# Pairing a minibinder with a β-strand of S-adenosylmethionine decarboxylase

An arginine stood in the middle of the binding site on the S-adenosylmethionine decarboxylase proenzyme from Nitrososphaerota. It offered a partner its backbone for hydrogen bonding, its long side chain for packing and its charged tip for a salt bridge. The β-strand that carried it, together with a neighbouring helix, formed the surface met by a 76-residue minibinder. All structures and binding outcomes described here were predicted by computation, and none was measured.

Target sequence: MVWHHLMLDLYGCKLETLGDKSLARRIFKDLSRIIDLRMITEPVIIYYSGERDSSSGEGVSGFVIVAESHLSIHTDLRTNFASIDVYSCKEFDAEVVERYLIKVFGAERVERRFFLRGLKRSEVKSEVERQ

Starting binder sequence: GEVDSPEELVRAAVESARRIFPDKDYTITEAALRNEDGIPYIDIELERKDGSRYLYTRQDAEFEKFKGKEVRLRFN

Computed backbone of the complex, before any changes:
Amino acid sequence: MVWHHLMLDLYGCKLETLGDKSLARRIFKDLSRIIDLRMITEPVIIYYSGERDSSSGEGVSGFVIVAESHLSIHTDLRTNFASIDVYSCKEFDAEVVERYLIKVFGAERVERRFFLRGLKRSEVKSEVERQ
Amino acid sequence: GEVDSPEELVRAAVESARRIFPDKDYTITEAALRNEDGIPYIDIELERKDGSRYLYTRQDAEFEKFKGKEVRLRFN
């Protein structure tokens, strides 16, 4: 079993989507439905307006624990940017997620990263089983 | 195997992008496997109907098989 990690960096997002905590909550519910994940906590969602020297800038930050791991969203209104993580030990349709999020934020440019994590866990379990 | 060349990898990424960016709204014009600091990426350039450019960049664990290789495909 390995964890599947989709990371999307969305650029040129519509400003009205970046400060909306209700939208972020809706996105978590929509993603959970789309890729069949079960939210096991309430989402934690804040609006953060940093001070002049804050590295975080201004935007929405949120996450939710799903039974298989987590979903997260972080936006930056100063740069029209959104960062989304989908992290799950259950396989999911990354293309459907990408299509949904690109449309929701109206992104003008996308950077997509996808990785498998925990690969060495299988090797450890195999060594134990050889006893 | 399933993907035996860097060209096949780039073409597979293009087909995935066609499912993300509908043909009615986008045309894929170029796709390239490149390396940045030893990390392989695939850039896919699209054109919207108004002629504006759109960039979709991918990094994926499966690209490591062709680390260090470079390929560029152009589409009419």

The arginine was the target's R112. The binder's third strand ran alongside it, making backbone hydrogen bonds from target V110 to F114, while binder Y56, R58 and D60 gathered around its side chain. The binder's first helix and the loop after it met the target helix at E95, E98, R99 and I102. Each variant was made from the best design at that point, called the parent sequence.

## The helix contact and the start of the paired strand

The swap I20V, in the binder's first helix, improved predicted binding. Isoleucine had rested against target E95 and E98, and valine, one carbon smaller but likewise branched and nonpolar, kept both contacts. The shorter side chain may have fitted more comfortably between the helices, although the contacts themselves showed no reason for the gain. V20 was carried forward.

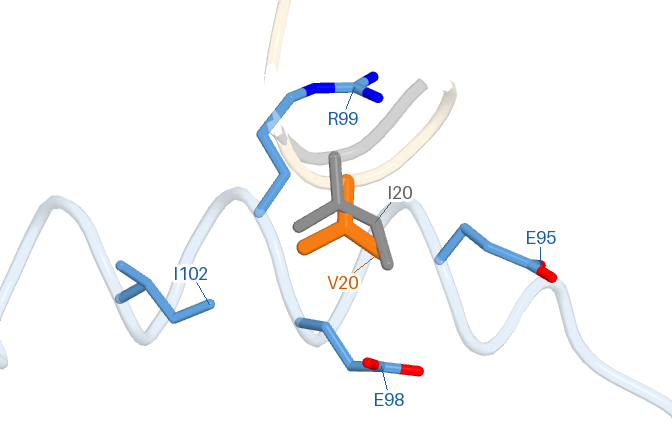
The I20V swap near target E95, E98, R99 and I102, with the old side chain in gray, the new one in orange and target residues in blue. The close-ups each come from a single predicted structure, whose polar contacts are dashed; a bond that most other predictions lack is treated as absent in the text.

With R48K in the binder's second strand and Y54I in its third, computed binding went up. R48 had formed a salt bridge with target E108, whereas lysine found no lasting partner. Y54 had lain across target A107 through V110 and hydrogen-bonded to the A107 backbone; isoleucine touched only E108. Next door, binder L55 gained a backbone hydrogen bond with E108, while binder Q59 lost its packing against target F115. A β-branched residue may have favored the strand shape enough to outweigh the lost contacts, but neither swap could be credited separately. Both entered the parent sequence.

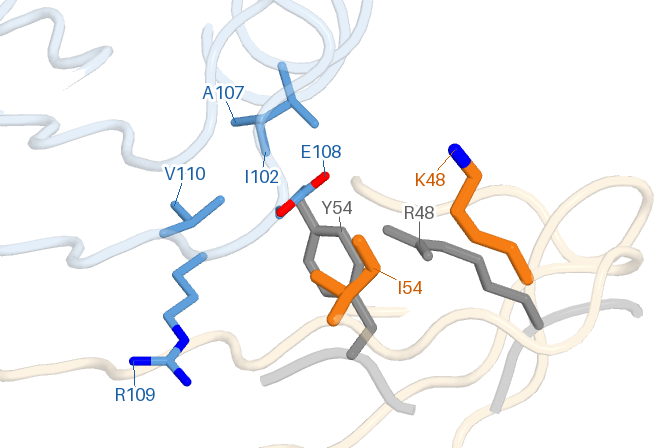
The Y54I and R48K swaps, with target I102 and A107 through V110.

Combining L55T and T57I in the binder's third strand left predicted binding about the same. Position 55 still leaned on target R109, position 57 still leaned on E111, and both kept their backbone hydrogen bonds. Threonine and isoleucine both suit β-strands, which probably explained why the pairing tolerated the changes in polarity. Neither swap was kept.

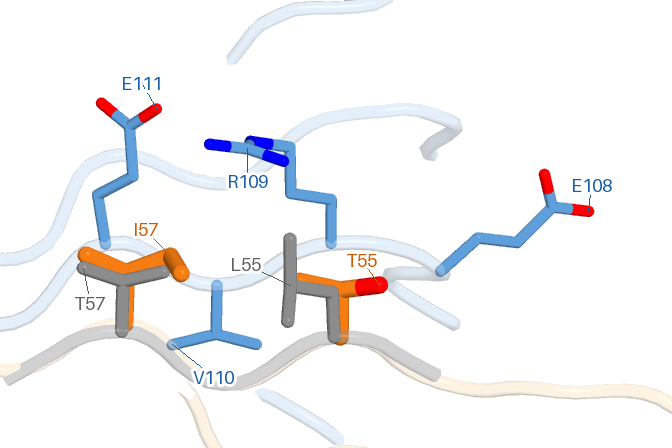
The T57I and L55T swaps beside target E108, R109, V110 and E111.

## The flanks and the centre of the site

A variant carrying S16K in the binder's first helix and A61E in its second came out level with the parent sequence in the prediction. Serine's hydrogen bond to target E95 gave way to simple packing by lysine, and glutamate lay against target F115 as alanine had. Salt bridges appeared from binder R19 to target D93 and from binder R58 to target E95, with no net benefit. The parent sequence stood.

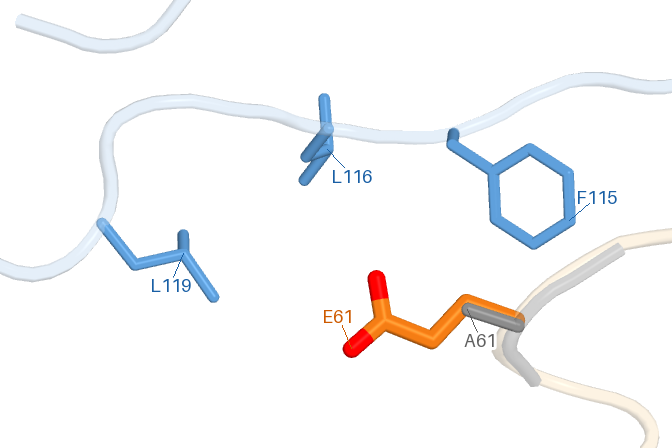
The A61E swap, with target F115, L116 and L119.

Y56F and R58A, both in the binder's third strand, sharply reduced predicted binding. In the parent sequence, Y56 hydrogen-bonded to target E98 and set its ring against V110 and R112, linking the target's helix and strand, while binder R58 lay against R112. The variant could not be placed reliably on the target, so its contacts were unknown. Phenylalanine lacks tyrosine's hydroxyl and alanine lacks nearly all of arginine's side chain; either loss, or both, could have been responsible. The pair was discarded.

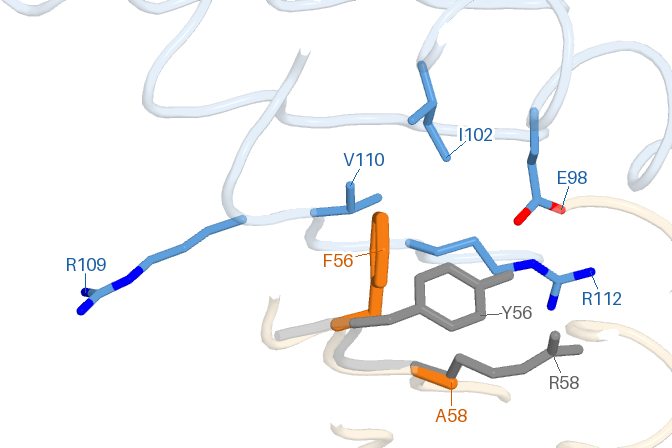
The Y56F and R58A variant laid onto the earlier design's pose, with target E98, I102, R109, V110 and R112.

## The supporting strand behind the interface

The swaps I39E and P40A, in the binder's second strand, were expected to enhance affinity. Neither position had a persistent contact with the target before or after, and the only gain at the interface was that binder Q59 again touched target F115. Proline lacks the backbone NH used in sheet hydrogen bonds, so its removal may have steadied the binder's fold, and glutamate may have suited position 39 better than isoleucine. The contacts could not establish either explanation. Both swaps joined the parent sequence.

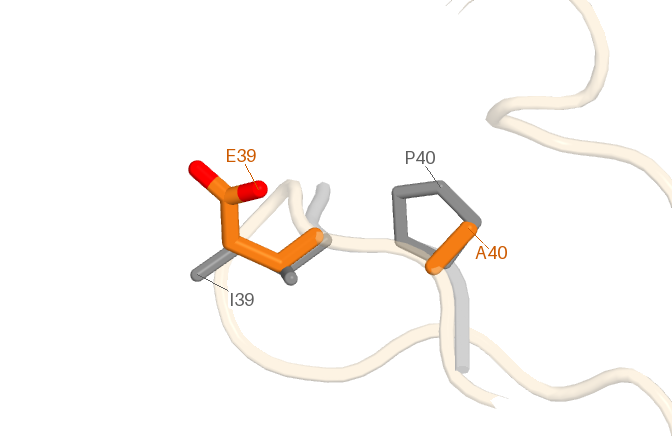
The I39E and P40A swaps, with no target residue near enough to be drawn.

## Along the target strand from R109 to F115

When L55N and R58E were made in the binder's third strand, computed binding went down steeply. Asparagine hydrogen-bonded through its backbone to target E108 and V110 but lost leucine's packing against R109. Binder R58 had placed a positive charge close to target R112, so glutamate might have seemed a natural partner, yet it only packed there and formed no salt bridge. A new bridge from binder R19 to target D93 did not rescue the variant. Asparagine's poor fit to β-strands may have contributed, but the two effects could not be separated, and both swaps were dropped.

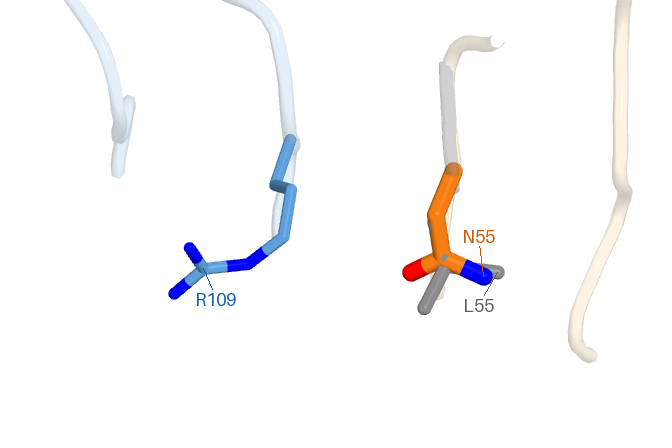
The L55N swap beside target R109.

R58L, made alone, came out behind in the prediction. Leucine still lay against target R112 and removed the close approach of like charges, so relieving that apparent repulsion was not enough to help. Arginines can stack their flat ends despite their charge, and leucine may have matched this strand position less well in shape. The parent sequence retained R58.

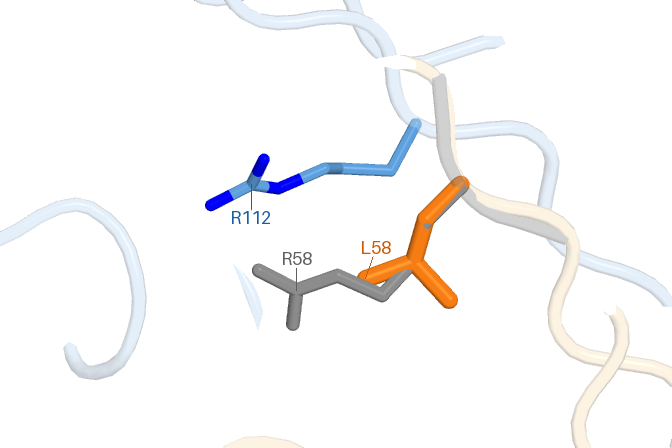
The R58L swap beside target R112.

Predicted binding was essentially unchanged by Y26V, in the binder's first strand, together with A61E. Position 26 had no regular contact with the target in either form. E61 preserved alanine's backbone hydrogen bond to target F114 and its packing on F115, and also reached L116, touching it and hydrogen-bonding to its backbone. Binder L55 meanwhile lost contact with target R109. The longer reach brought no net advantage, and the variant was set aside.

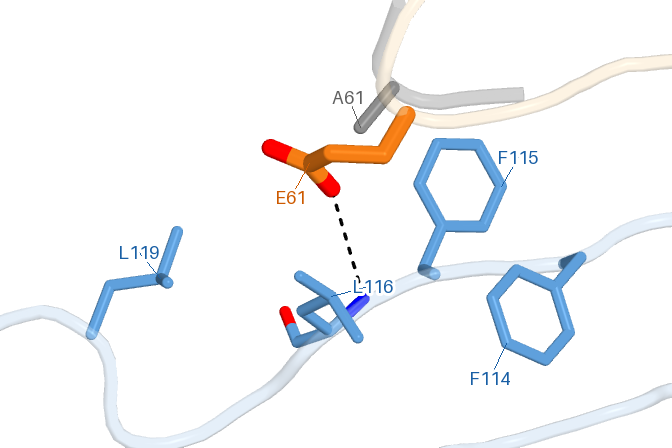
The A61E swap, with target F114, F115, L116 and L119.

On its own, T57I moved computed binding neither up nor down to any clear degree. Isoleucine kept threonine's backbone hydrogen bonds to target V110 and R112 and its contact with E111, suggesting that the hydroxyl was dispensable. Packing was lost between binder L55 and target R109, and between binder D60 and target F114, at no evident cost. T57 stayed.

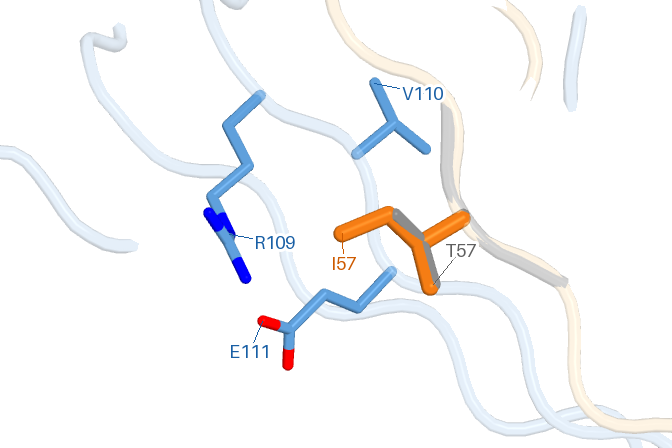
The T57I swap beside target R109, V110 and E111.

Pairing T57I with K24F, in the loop after the binder's first helix, gave a predicted tie with the parent sequence. Neither lysine nor phenylalanine engaged the target steadily, so the new ring added no binding surface. I57 reproduced threonine's contacts, and binder L55 again slipped away from target R109. Neither swap was adopted.

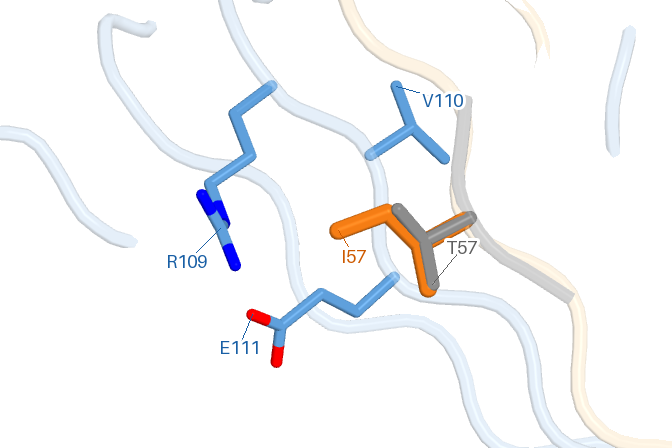
The T57I swap in this variant, with target R109, V110 and E111.

T57I with R58I left the expected affinity about where it was. I57 made the same contacts as threonine, I58 only grazed target R112 where arginine had packed against it, and binder L55 lost its contact with target R109. Thus neither a positive charge nor close packing at position 58 was indispensable. Isoleucine's preference for β-strands may have compensated in a way that leucine could not, though the accompanying T57I left this uncertain. The parent sequence was retained.

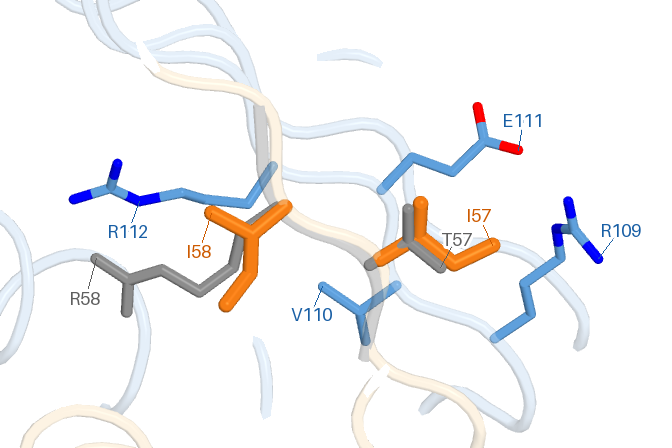
The T57I and R58I swaps, with target R109 through R112.

## The rim of the interface and the binder's outer surface

The loop swap K24F, taken alone, made no appreciable difference to predicted binding. Position 24 had no stable target partner with either residue, so exchanging a charged side chain for an aromatic one apparently offered the interface nothing. K24 remained.

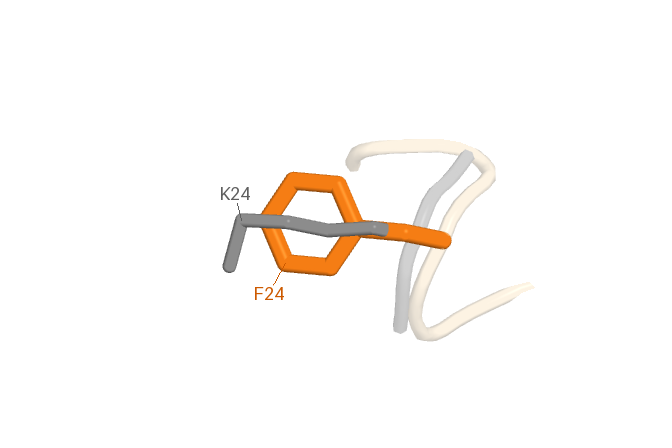
The K24F swap, with no target residue close enough to be shown.

A61E by itself finished even with the parent sequence in the prediction. Glutamate held alanine's contacts with target F114 and F115 and added a hydrogen bond to the L116 backbone, while binder D60 stopped packing against F114. A hydrogen bond at the rim competes with water, which may explain the lack of benefit. The swap was not carried forward.

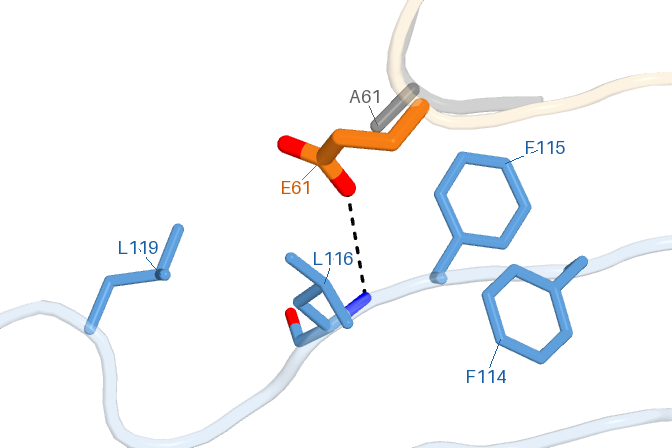
The A61E swap near target F114, F115, L116 and L119.

S16T in the binder's first helix and L55V in its third strand were together expected to reduce affinity. Threonine touched target E95 without serine's hydrogen bond, and valine kept the backbone bond to V110 but no longer packed against R109. Elsewhere, binder R19 and R58 gained salt bridges to target D93 and E95, respectively, and binder Q59 gained packing against R113. Each lost contact had also disappeared in variants with unchanged predicted binding, so neither loss alone explained the decline. Their combination may have mattered. Both swaps were rejected.

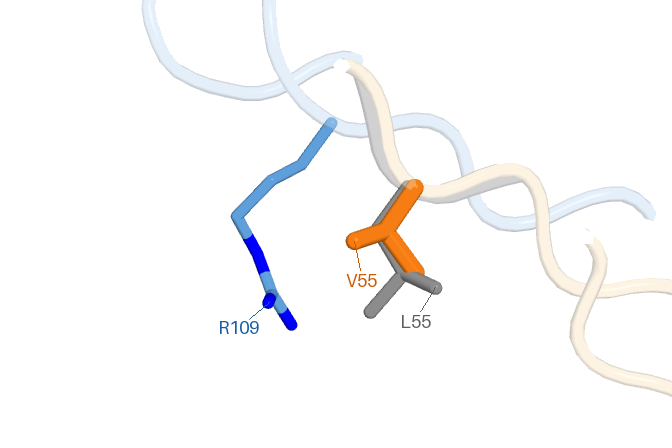
The L55V swap beside target R109.

Computed binding held steady with E36R, in the binder's first strand. Neither glutamate nor arginine made a sustained contact with the target, which probably explained why even a charge reversal had so little effect. The parent sequence kept E36.

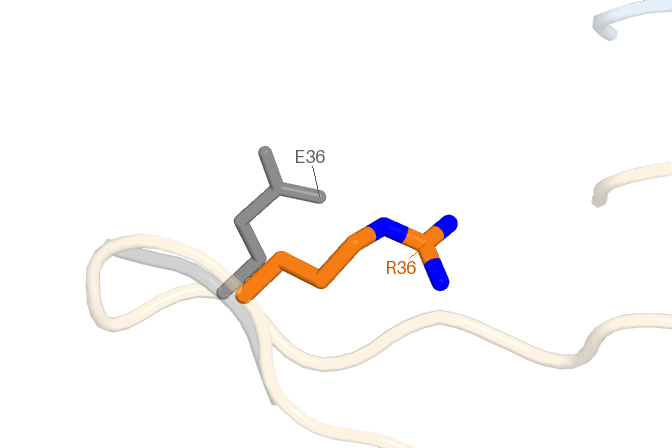
The E36R swap, with no target residue near enough to appear.

I54F, in the binder's third strand, left predicted binding much as before. Isoleucine had touched only target E108, whereas the ring spread across I102 and A107 through V110, much like the original tyrosine. Broader packing may have been offset by the loss of a β-branched residue, but the contacts alone did not account for the tie. I54 was retained.

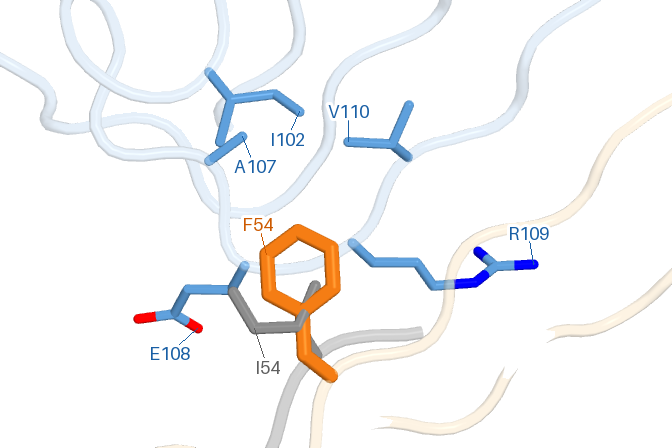
The I54F swap, with target I102, A107, E108, R109 and V110.

## The interface as a whole

The best design carried I20V, I39E, P40A, R48K and Y54I. It came out far ahead of the starting binder in the prediction, and its interface was modelled with confidence.

Final binder sequence: GEVDSPEELVRAAVESARRVFPDKDYTITEAALRNEDGEAYIDIELEKKDGSRILYTRQDAEFEKFKGKEVRLRFN

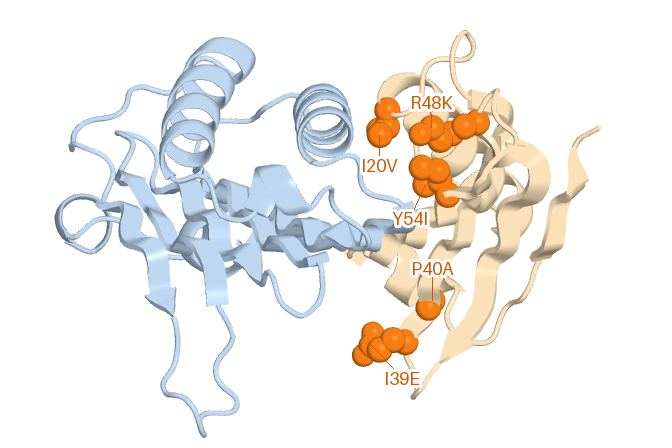
The whole final complex, with the target in pale blue, the binder in pale orange and the side chains that differ from the start as orange spheres.

The predictions favored a binder that paired its backbone with target V110, R112 and F114, here through positions 55, 57, 59 and 61. Around that pairing, binder Y56 reached target E98 and packed on V110 and R112, D60 formed a salt bridge with R112, and Q59 hydrogen-bonded to R113. Against the target helix, binder S16 and R19 supplied polar partners for E95, while F21 and P22 touched I102 and R99. Positions 19, 21, 22, 59 and 60 were never varied, so their importance rested on modelled contacts alone.

Among the side chains compared, the predictions favored compact valine over isoleucine at binder position 20, and arginine over leucine at 58, despite the nearby target R112. Isoleucine or phenylalanine served at 54, threonine or isoleucine at 57, and alanine or glutamate at 61. Away from the target, E39 with A40 was favored, while the swaps at 24, 26 and 36 offered nothing.

The changes to avoid, by these predictions, were R58L and the pairs Y56F with R58A, L55N with R58E, and S16T with L55V. Extra contacts at the rim did not raise computed binding. The favored design kept a small hydrogen-bonding serine at 16 and a paired strand with leucine at 55, tyrosine at 56 and arginine at 58.